Fitting a minibinder to a phospholipase D-like protein

A surface that mixes hydrocarbon, aromatic rings and charges poses a chemical problem: a binder must cover the greasy parts without cutting charged groups off from water and leaving them unpaired. The surface here belongs to a phospholipase D-like domain-containing protein from Clostridia. Every structure and binding outcome below is computed rather than measured.

Target: MERAIFYIDHVEELKEYIEKLLRKEAVSEVLISGTFDNEVYQEIIERTLITDNIKKSKIIIPMVGRNGIVSRNYINKICSAGGHMKINSKYRSNIVVIGNYALILSFSSKHYHNGTIKVNFEYCVVTNDEEVVKKITNKFNDIWNYSLPLVEN

Starting binder, 67 residues: HKMRSNSDIIERIEEEARKALKQVLDVIDKRDDDDDDDDDDDDDDEKIRKLLQEIADLVKLIKLLRR

Here is the predicted structure of the unmutated complex.
């Protein structure tokens, strides 16, 4: 197995790469966590839906006052398609795992000339290092087990 | 003379990038264990961001060496 570490610094390249990973035949699980306060995460969810991988997905969102980014339309779309969502305000990492690949995303905020607040994609570090992917997956699943169901008890 | 090739330099840079990535994982792992004070999360987020920047810089150098 070839080890890889590289980065992606354009949103269009990131979208293409994520869809490439999601269309592989042996995708067993998709893990998604982040702040969901930007359009990149909306694209990640949309690509997961259109590739028919949402049923294999676990999605952790923070319960922070970032209203309007994680819309009820997206929540309803994910749940209706069989996706699994939980809330955890203490897990704030921007991490996506697709099969044996881990993607660690970096964003910046407040680069505005007109007073608008925007979150901008900087880059994504990608790796298939088995030790790294396993550690990330184990941590995600530990956090998942203590996270709150999005649907009320 | 084989130790001075671009291929050997690239391998060393890749190893440094992997070490930085493992440090990112260590910070993430410690952050979840120390959840008593939310104010400390900003320092850990900055440390993660700096490490990811280091990885990006190292990978950019590899791209330049391969041209």
């Amino acid at each position: 197995m070839e080890r890889a570490i590289f980065y992606i610094d354009h949103v269009e390249e990131l979208k293409e790469y994520i869809e490439k990973l999601l269309r592989k035949e042996a995708v067993s699980e998709v893990l998604i966590s982040g702040t969901f306060d930007n359009e990149v995460y909306q694209e990640i969810i949309e690509r997961t839906l259109i590739t028919d991988n949402i049923k294999k997905s676990k999605i952790i969102i923070p319960m922070v006052g970032r209203n309007g980014i994680v819309s009820r339309n997206y929540i309803n779309k994910i749940c209706s398609a069989g996706g699994h969502m939980k809330i955890n305000s203490k897990y704030r990492s921007n991490i996506v795992v697709i099969g044996n690949y881990a993607l660690i995303l970096s964003f910046s905020s407040k680069h505005y000339h007109n007073g608008t607040i925007k979150v901008n994609f900087e880059y994504c570090v990608v790796t298939n290092d088995e030790e790294v992917v396993k550690k990330i997956t184990n941590k995600f699943n530990d956090i998942w087990n203590y996270s709150l169901p999005l649907v009320e008890n | 003379h084989k130790m001075r090739s671009n291929s050997d330099i690239i391998e060393r840079i890749e190893e440094e990038a992997r070490k930085a990535l493992k440090q990112v994982l260590d910070v993430i792992d410690k952050r979840d264990d120390d959840d008593d004070d939310d104010d400390d999360d900003d320092d850990d987020d900055e440390k993660i961001r700096k490490l990811l920047q280091e990885i990006a810089d190292l990978v950019k150098l590899i791209k330049l060496l391969r041209r």

The starting design has no reliably predicted placement on the target. Each round mutates the binder and compares the variant with the incumbent, the best design so far.

1. In the model, does Lys22Leu/Leu25Val/Arg31Ala tighten or loosen the complex? It tightens it, and all three mutations carry forward. The binder now settles with its first helix against a target helix, Leu22 on target Glu131 and Val132, and Val25 on Lys135 and Ile136. Ala31 makes no lasting contact. Leucine plausibly suits this partly greasy patch better than lysine.

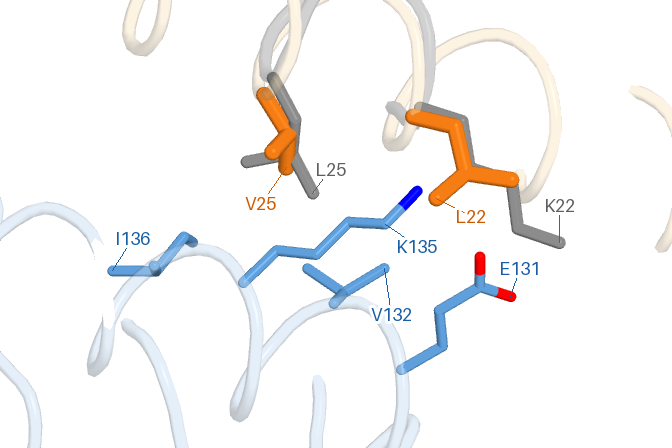
Leu25Val and Lys22Leu beside target Glu131, Val132, Lys135 and Ile136, with old side chains gray, new ones orange and target residues blue. Here and below, any dashes link polar atoms that lie close in one sampled model; the text counts only contacts that most of the models share.

2. How does Ile55Ala/Ala56Phe stack up against the incumbent on predicted binding? Far ahead, and it takes over. In the second helix, Phe56 offers target Tyr7 and Tyr123 a ring in place of a methyl group. Ala55 gives up isoleucine's contacts with target Ile5 and Val125, which binder Glu14 and Leu21 respectively pick up. Shifting the bulk may seat both helices better.

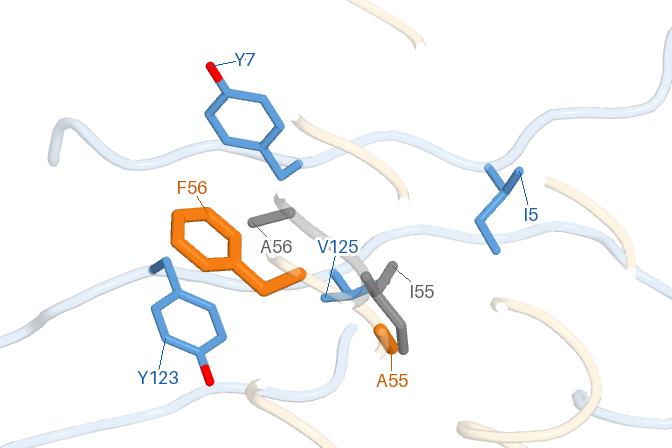
Ala56Phe and Ile55Ala with target Ile5, Tyr7, Tyr123 and Val125.

3. Good or bad for modelled binding: Arg18Tyr/Arg49Ile? Bad. Tyr18 lies against target residues 3 to 5 and hydrogen-bonds to the backbone, but forfeits arginine's salt bridges to target Asp129 and Glu131. Ile49 loses a bridge to target Glu122 and a hydrogen bond to the Phe107 backbone. The lost charge pairs probably outweigh the gains.

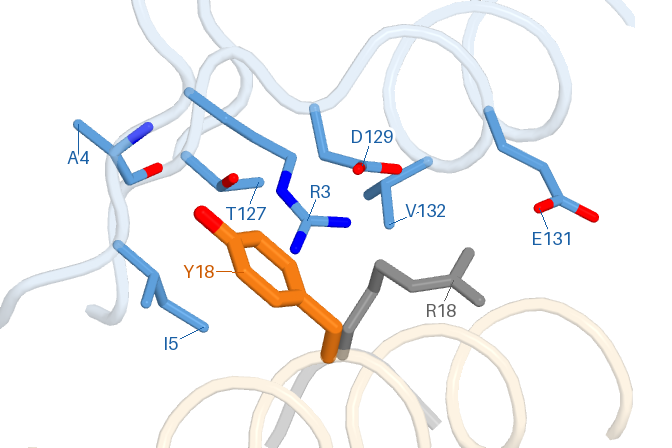
Arg18Tyr with target Arg3, Ala4, Ile5, Asp129 and Glu131.

4. Is Ile28Leu/Asp37Asn/Lys60Gly predicted to bind more tightly or loosely than the incumbent? Much more loosely. Leu28 keeps target Lys139 but leaves Ser93, Asn37 drops a salt bridge to target Lys90, and Gly60 only grazes target Tyr7. Glycine may also destabilize the second helix.

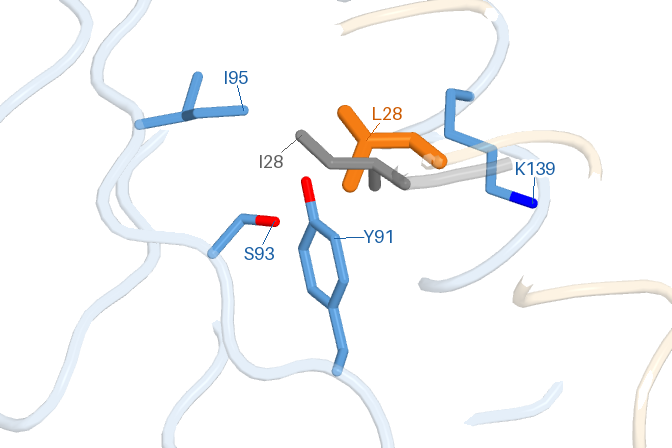
Ile28Leu with target Tyr91, Ser93, Ile95 and Lys139.

5. Could Asp32Phe/Arg49Glu/Phe56Met give a tighter predicted hold? No, a looser one. Phe32 trades a salt bridge to target Lys139 for broader packing that reaches Tyr146. Glu49 loses arginine's polar links, and Met56 meets the two target tyrosines without a ring. Any benefit at 32 could be masked.

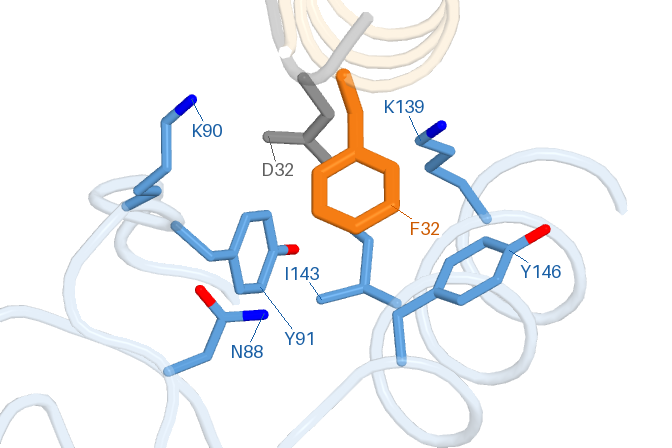
Asp32Phe with target Lys139, Ile143 and Tyr146.

6. Does Asp33Leu/Phe56Tyr/Lys63His tighten or loosen the modelled complex? Neither, so the incumbent stays. Tyr56 preserves the aromatic packing and adds a hydrogen bond to target Asp9, perhaps merely replacing one to water. His63 rests on target Tyr7 as lysine does, and neither residue at 33 engages the target steadily.

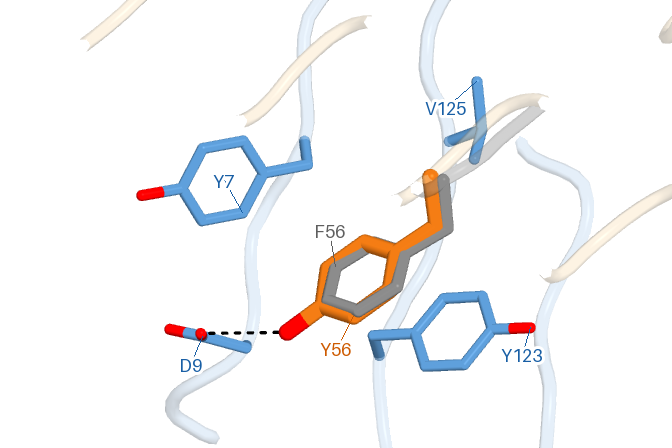
Phe56Tyr with target Tyr7, Asp9 and Tyr123.

7. Where does Asp32Asn/Phe56Glu/Val59Pro stand against the incumbent in predicted binding? Far behind, with no dependable placement. The mutations remove the charge paired with target Lys139, put an acid against the tyrosines, and replace the valine covering target Ile5, Phe6 and Tyr7 with a likely helix breaker.

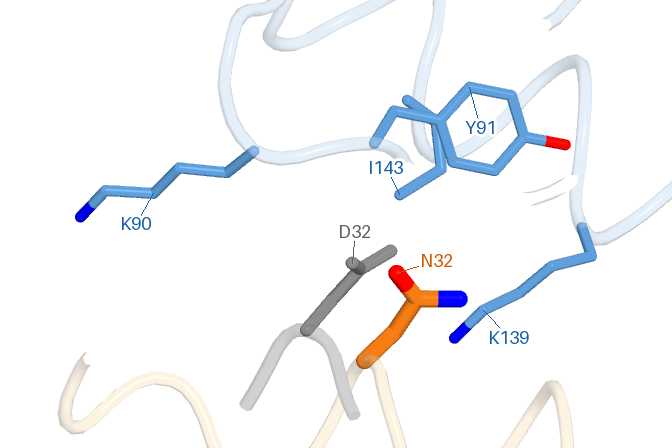
Asp32Asn with target Lys90, Tyr91, Lys139 and Ile143.

8. Is Arg18Lys/Asp43Arg/Lys63His good or bad for computed binding? Neither, and it is set aside. Lys18 keeps both bridges to target Asp129 and Glu131 without arginine's close approach to target Arg3, suggesting either base serves. Position 43 stays off the interface, and His63 just brushes target Tyr7.

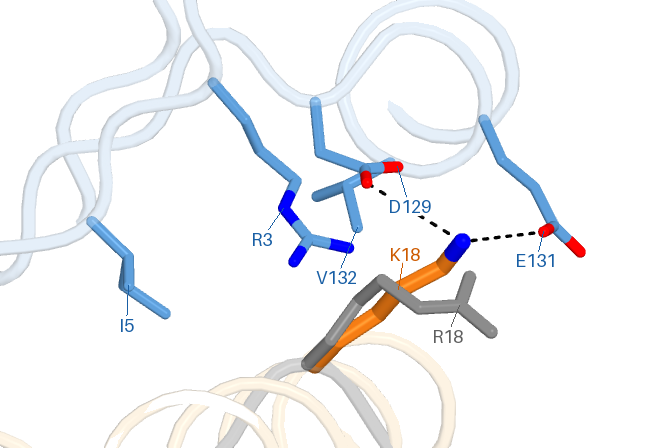
Arg18Lys with target Arg3, Asp129 and Glu131.

9. Relative to the incumbent, is Ile28Gln/Phe56Trp/Lys60Val a tighter or looser binder in the model? Far looser, and its position becomes uncertain. Glutamine puts a polar group where isoleucine meets target Ser93 and Lys139. Tryptophan may be too large beside target Tyr7, and valine may not reach that ring as lysine does.

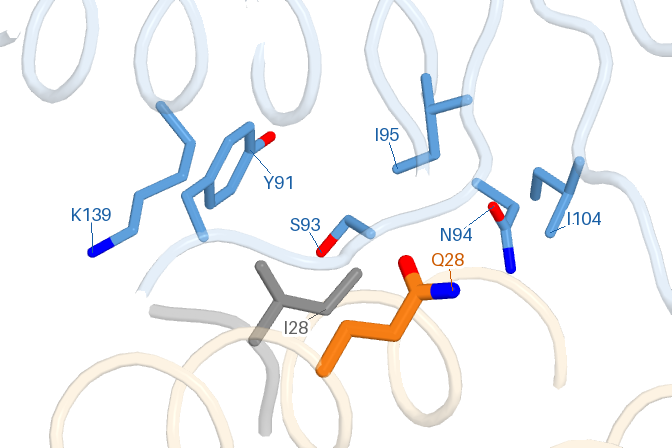
Ile28Gln with target Tyr91, Ser93 and Lys139.

10. Could Glu14Ser/Asp37Val/Phe56Asn strengthen the predicted grip? No, it weakens greatly, and no clear arrangement emerges. The mutations shorten the side chain on target Ile5, remove the charge paired with target Lys90, and leave a small amide where a ring meets the tyrosines.

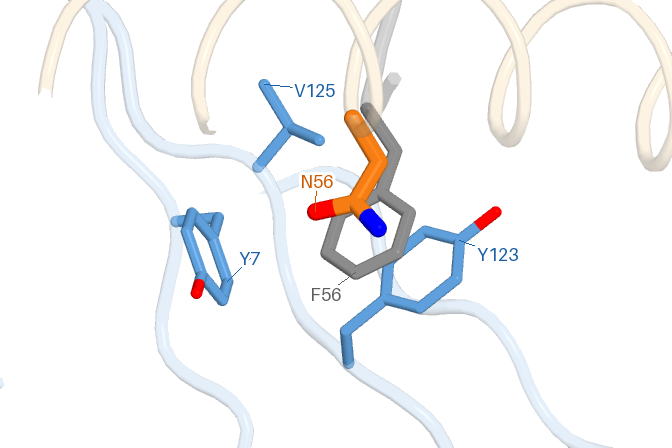
Phe56Asn with target Tyr7, Tyr123 and Val125.

11. In the model, does Leu21Val/Leu22Val/Asp41Glu tighten or loosen the complex? It loosens it sharply. Leu21 sits on target Val125, Thr127 and Val132, whereas Val21 only skims the patch. Val22 keeps target Lys135 but loses Glu131 and Val132. Glu41 gains a salt bridge to target Arg92, apparently too little to offset the shorter side chains.

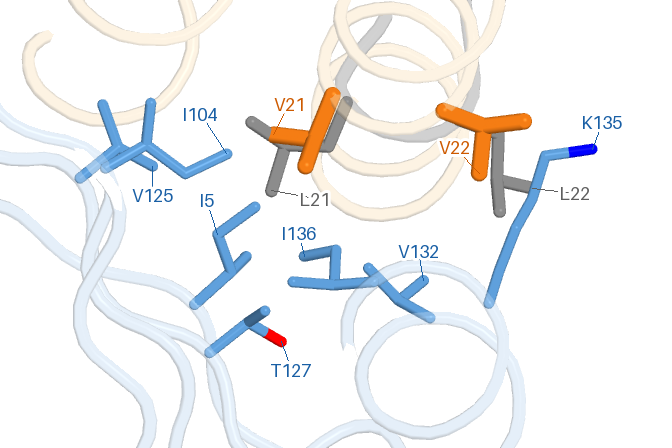
Leu21Val and Leu22Val with target Val125, Thr127, Val132 and Lys135.

12. How does Asp29Glu/Lys63Tyr compare with the incumbent on predicted binding? Far behind. Glu29 still touches target Lys139 but loses aspartate's salt bridge, while Tyr63 has only a glancing contact with target Tyr7. These modest changes do not fully explain so large a drop.

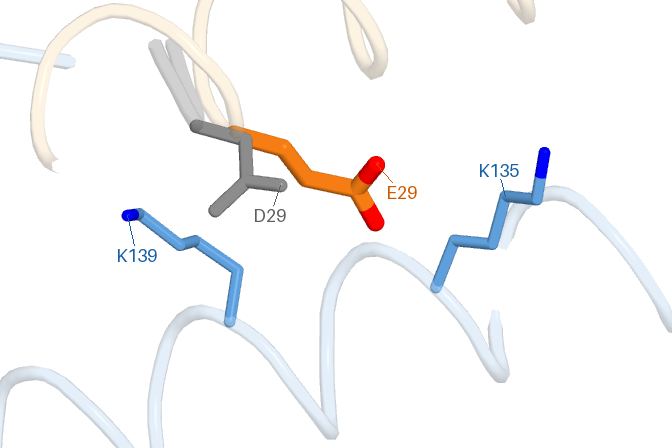
Asp29Glu with target Lys135 and Lys139.

13. Good or bad for predicted binding: Leu21Tyr/Asp32Gln? Very bad. Tyr21 keeps leucine's partners and hydrogen-bonds to the backbone of target Ala102, Ile104 and Val125. Gln32 adds packing on target Tyr91 but gives up the Lys139 bridge. Despite the added contacts, a bulky, polar-tipped ring may fit poorly at 21.

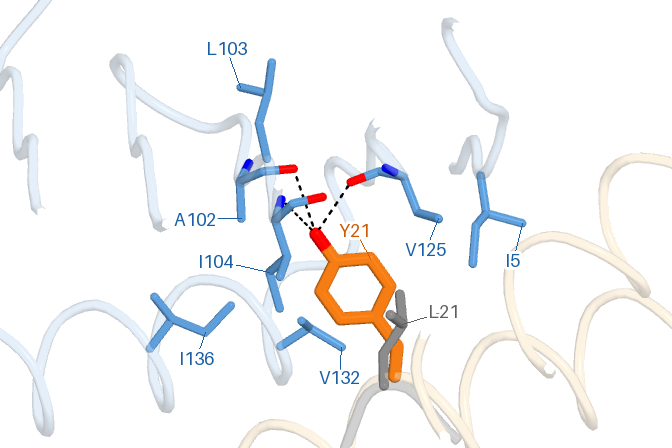
Leu21Tyr with target Ala102, Ile104, Val125 and Val132.

14. Is Leu22Tyr/Arg49Asn/Lys63Phe a tighter or looser modelled binder than the incumbent? Much looser. Tyr22 leaves target Lys135 and hydrogen-bonds to Asp129, possibly crowding binder Arg18, whose bridge to target Glu131 disappears. Asn49 loses arginine's polar links, and Phe63 lets go of target Tyr7.

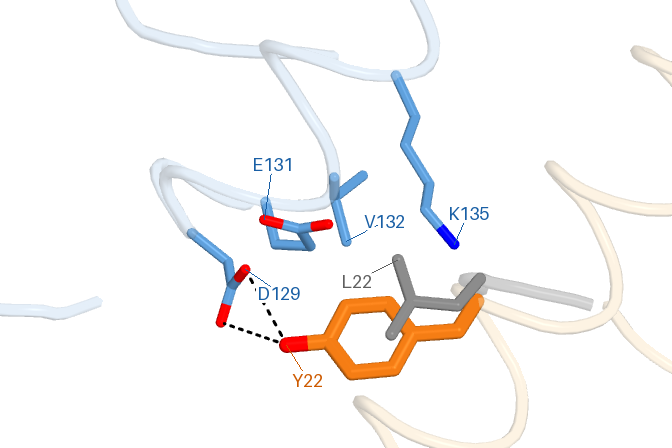
Leu22Tyr with target Asp129, Glu131, Val132 and Lys135.

15. Could Leu22Val/Asp32Gln/Lys60Glu give a tighter computed hold? No, a far looser one, without a trustworthy docking position. The variant shortens the side chain on target Val132, neutralizes a partner of target Lys139 and reverses the charge beside target Tyr7. Any of these might contribute.

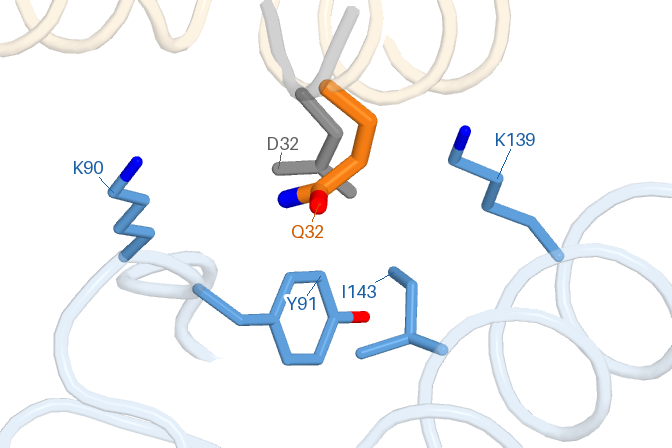
Asp32Gln with target Lys90, Tyr91, Lys139 and Ile143.

16. Does Glu14Arg/Leu21Ile/Phe56Asn tighten or loosen the predicted complex? It loosens it greatly, leaving the placement unresolved. Arg14 may be repelled by target Arg3, and isoleucine changes the shape offered to target Val125 and Val132. Phe56Asn, shared with round 10, is again a suspect.

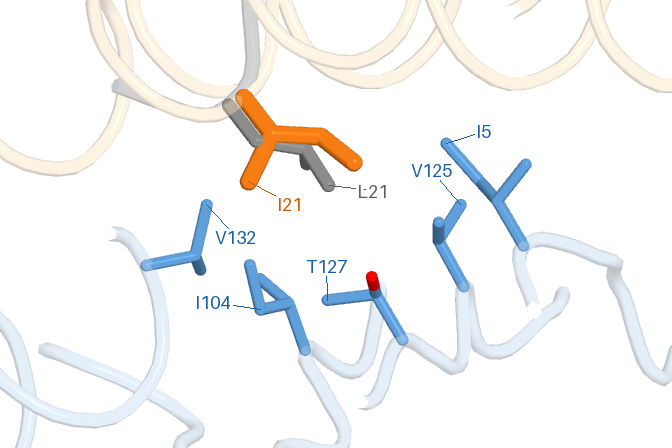
Leu21Ile with target Val125, Thr127 and Val132.

17. How does Arg18Lys/Asp32Val/Asp33Phe stack up on modelled binding? Far ahead, and it becomes the incumbent. Val32 exchanges the bridge to target Lys139 for packing on Tyr91, while keeping Ile143. Phe33, replacing an unengaged aspartate, covers target Asp142, Ile143 and Tyr146. Lys18 keeps its bridges, as in the level round 8, so the new hydrophobic pair probably drives the gain. It comes even though binder Arg49 loses its polar links.

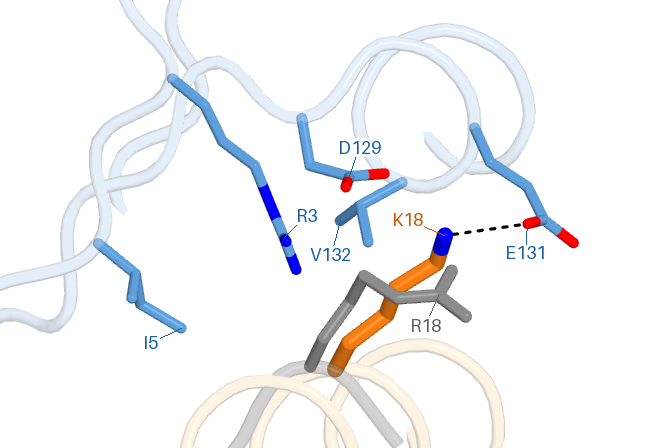
Arg18Lys with target Arg3, Asp129 and Glu131.

18. Good or bad for predicted binding: Leu21Lys/Phe33Met/Ile62Pro? Very bad, with no convincing fit. Lysine brings a charge to the position facing target Val125 and Val132, and methionine removes the ring on target Tyr146. Ile62 only grazes target Ile5, but proline there may distort the helix.

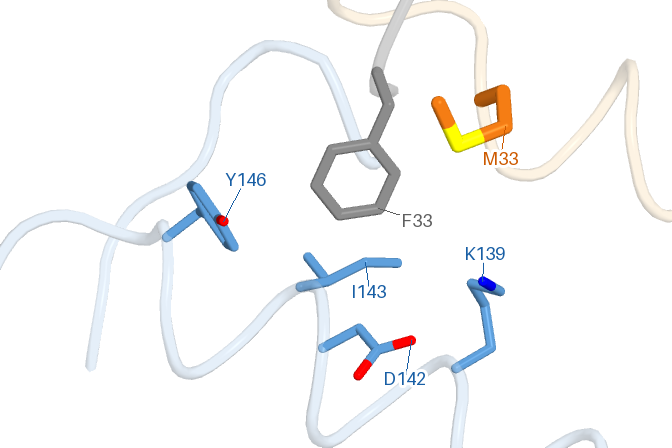
Phe33Met, with the variant laid onto the earlier design's pose, beside target Lys139, Asp142, Ile143 and Tyr146.

19. Is Glu15Gln/Gln53Phe/Val59Ala predicted to bind more tightly or loosely than the incumbent? Neither, and the incumbent stays. Phe53 keeps the backbone hydrogen bond to target Tyr123 and adds packing there. Ala59 retains target Phe6 and Tyr7 but leaves Ile5, and Gln15 loses a faint contact with target Arg3. Small gains and losses may cancel.

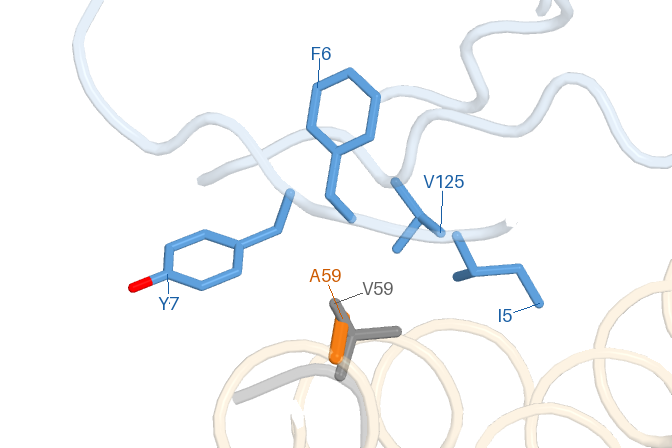
Val59Ala with target Ile5, Phe6, Tyr7 and Val125.

The best design is that of round 17, which also carries the mutations of rounds 1 and 2. Its predicted binding is far better than the start's, and its interface is modelled with confidence.

Final binder: HKMRSNSDIIERIEEEAKKALLQVVDVIDKAVFDDDDDDDDDDDDEKIRKLLQEAFDLVKLIKLLRR

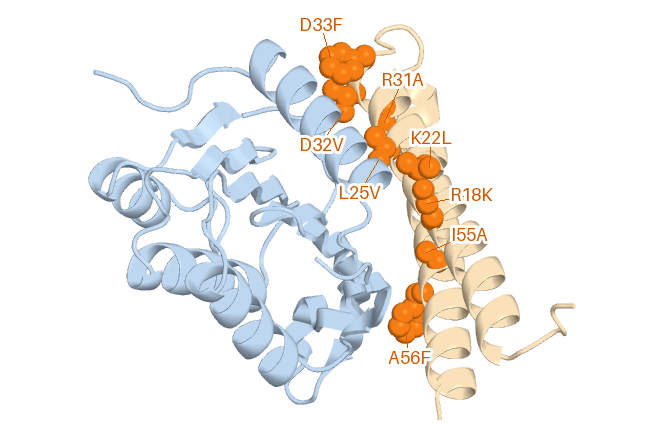
The final complex, with the target pale blue, the binder pale orange and side chains that differ from the start as orange spheres.

What does this target want? The predictions favor a hydrophobic stripe along the binder's first helix: leucines at 21 and 22 around target Val132, valine at 25 on Ile136, isoleucine at 28 by Tyr91 and Ser93, and valine and phenylalanine at 32 and 33 around Ile143. On the second helix they favor phenylalanine or tyrosine at 56 against target Tyr7 and Tyr123, with a small residue at 55. Binder Leu52 and Val59 pack on the neighboring target strands, and Lys60 and Lys63 rest on target Tyr7.

Complementary charges border this core. The models favor lysine or arginine at 18 for target Asp129 and Glu131, and pair binder Glu14, Asp26, Asp29, Asp38 and Asp45 with target Arg3, Lys135, Lys139, Lys90 and Arg92 respectively.

Because mutations come in groups, the warnings are inferences. The predictions disfavor replacing the leucines at 21 and 22, putting a small polar or acidic residue at 56, and introducing proline or glycine into the second helix. Extra hydrogen bonds are no guarantee of better predicted binding.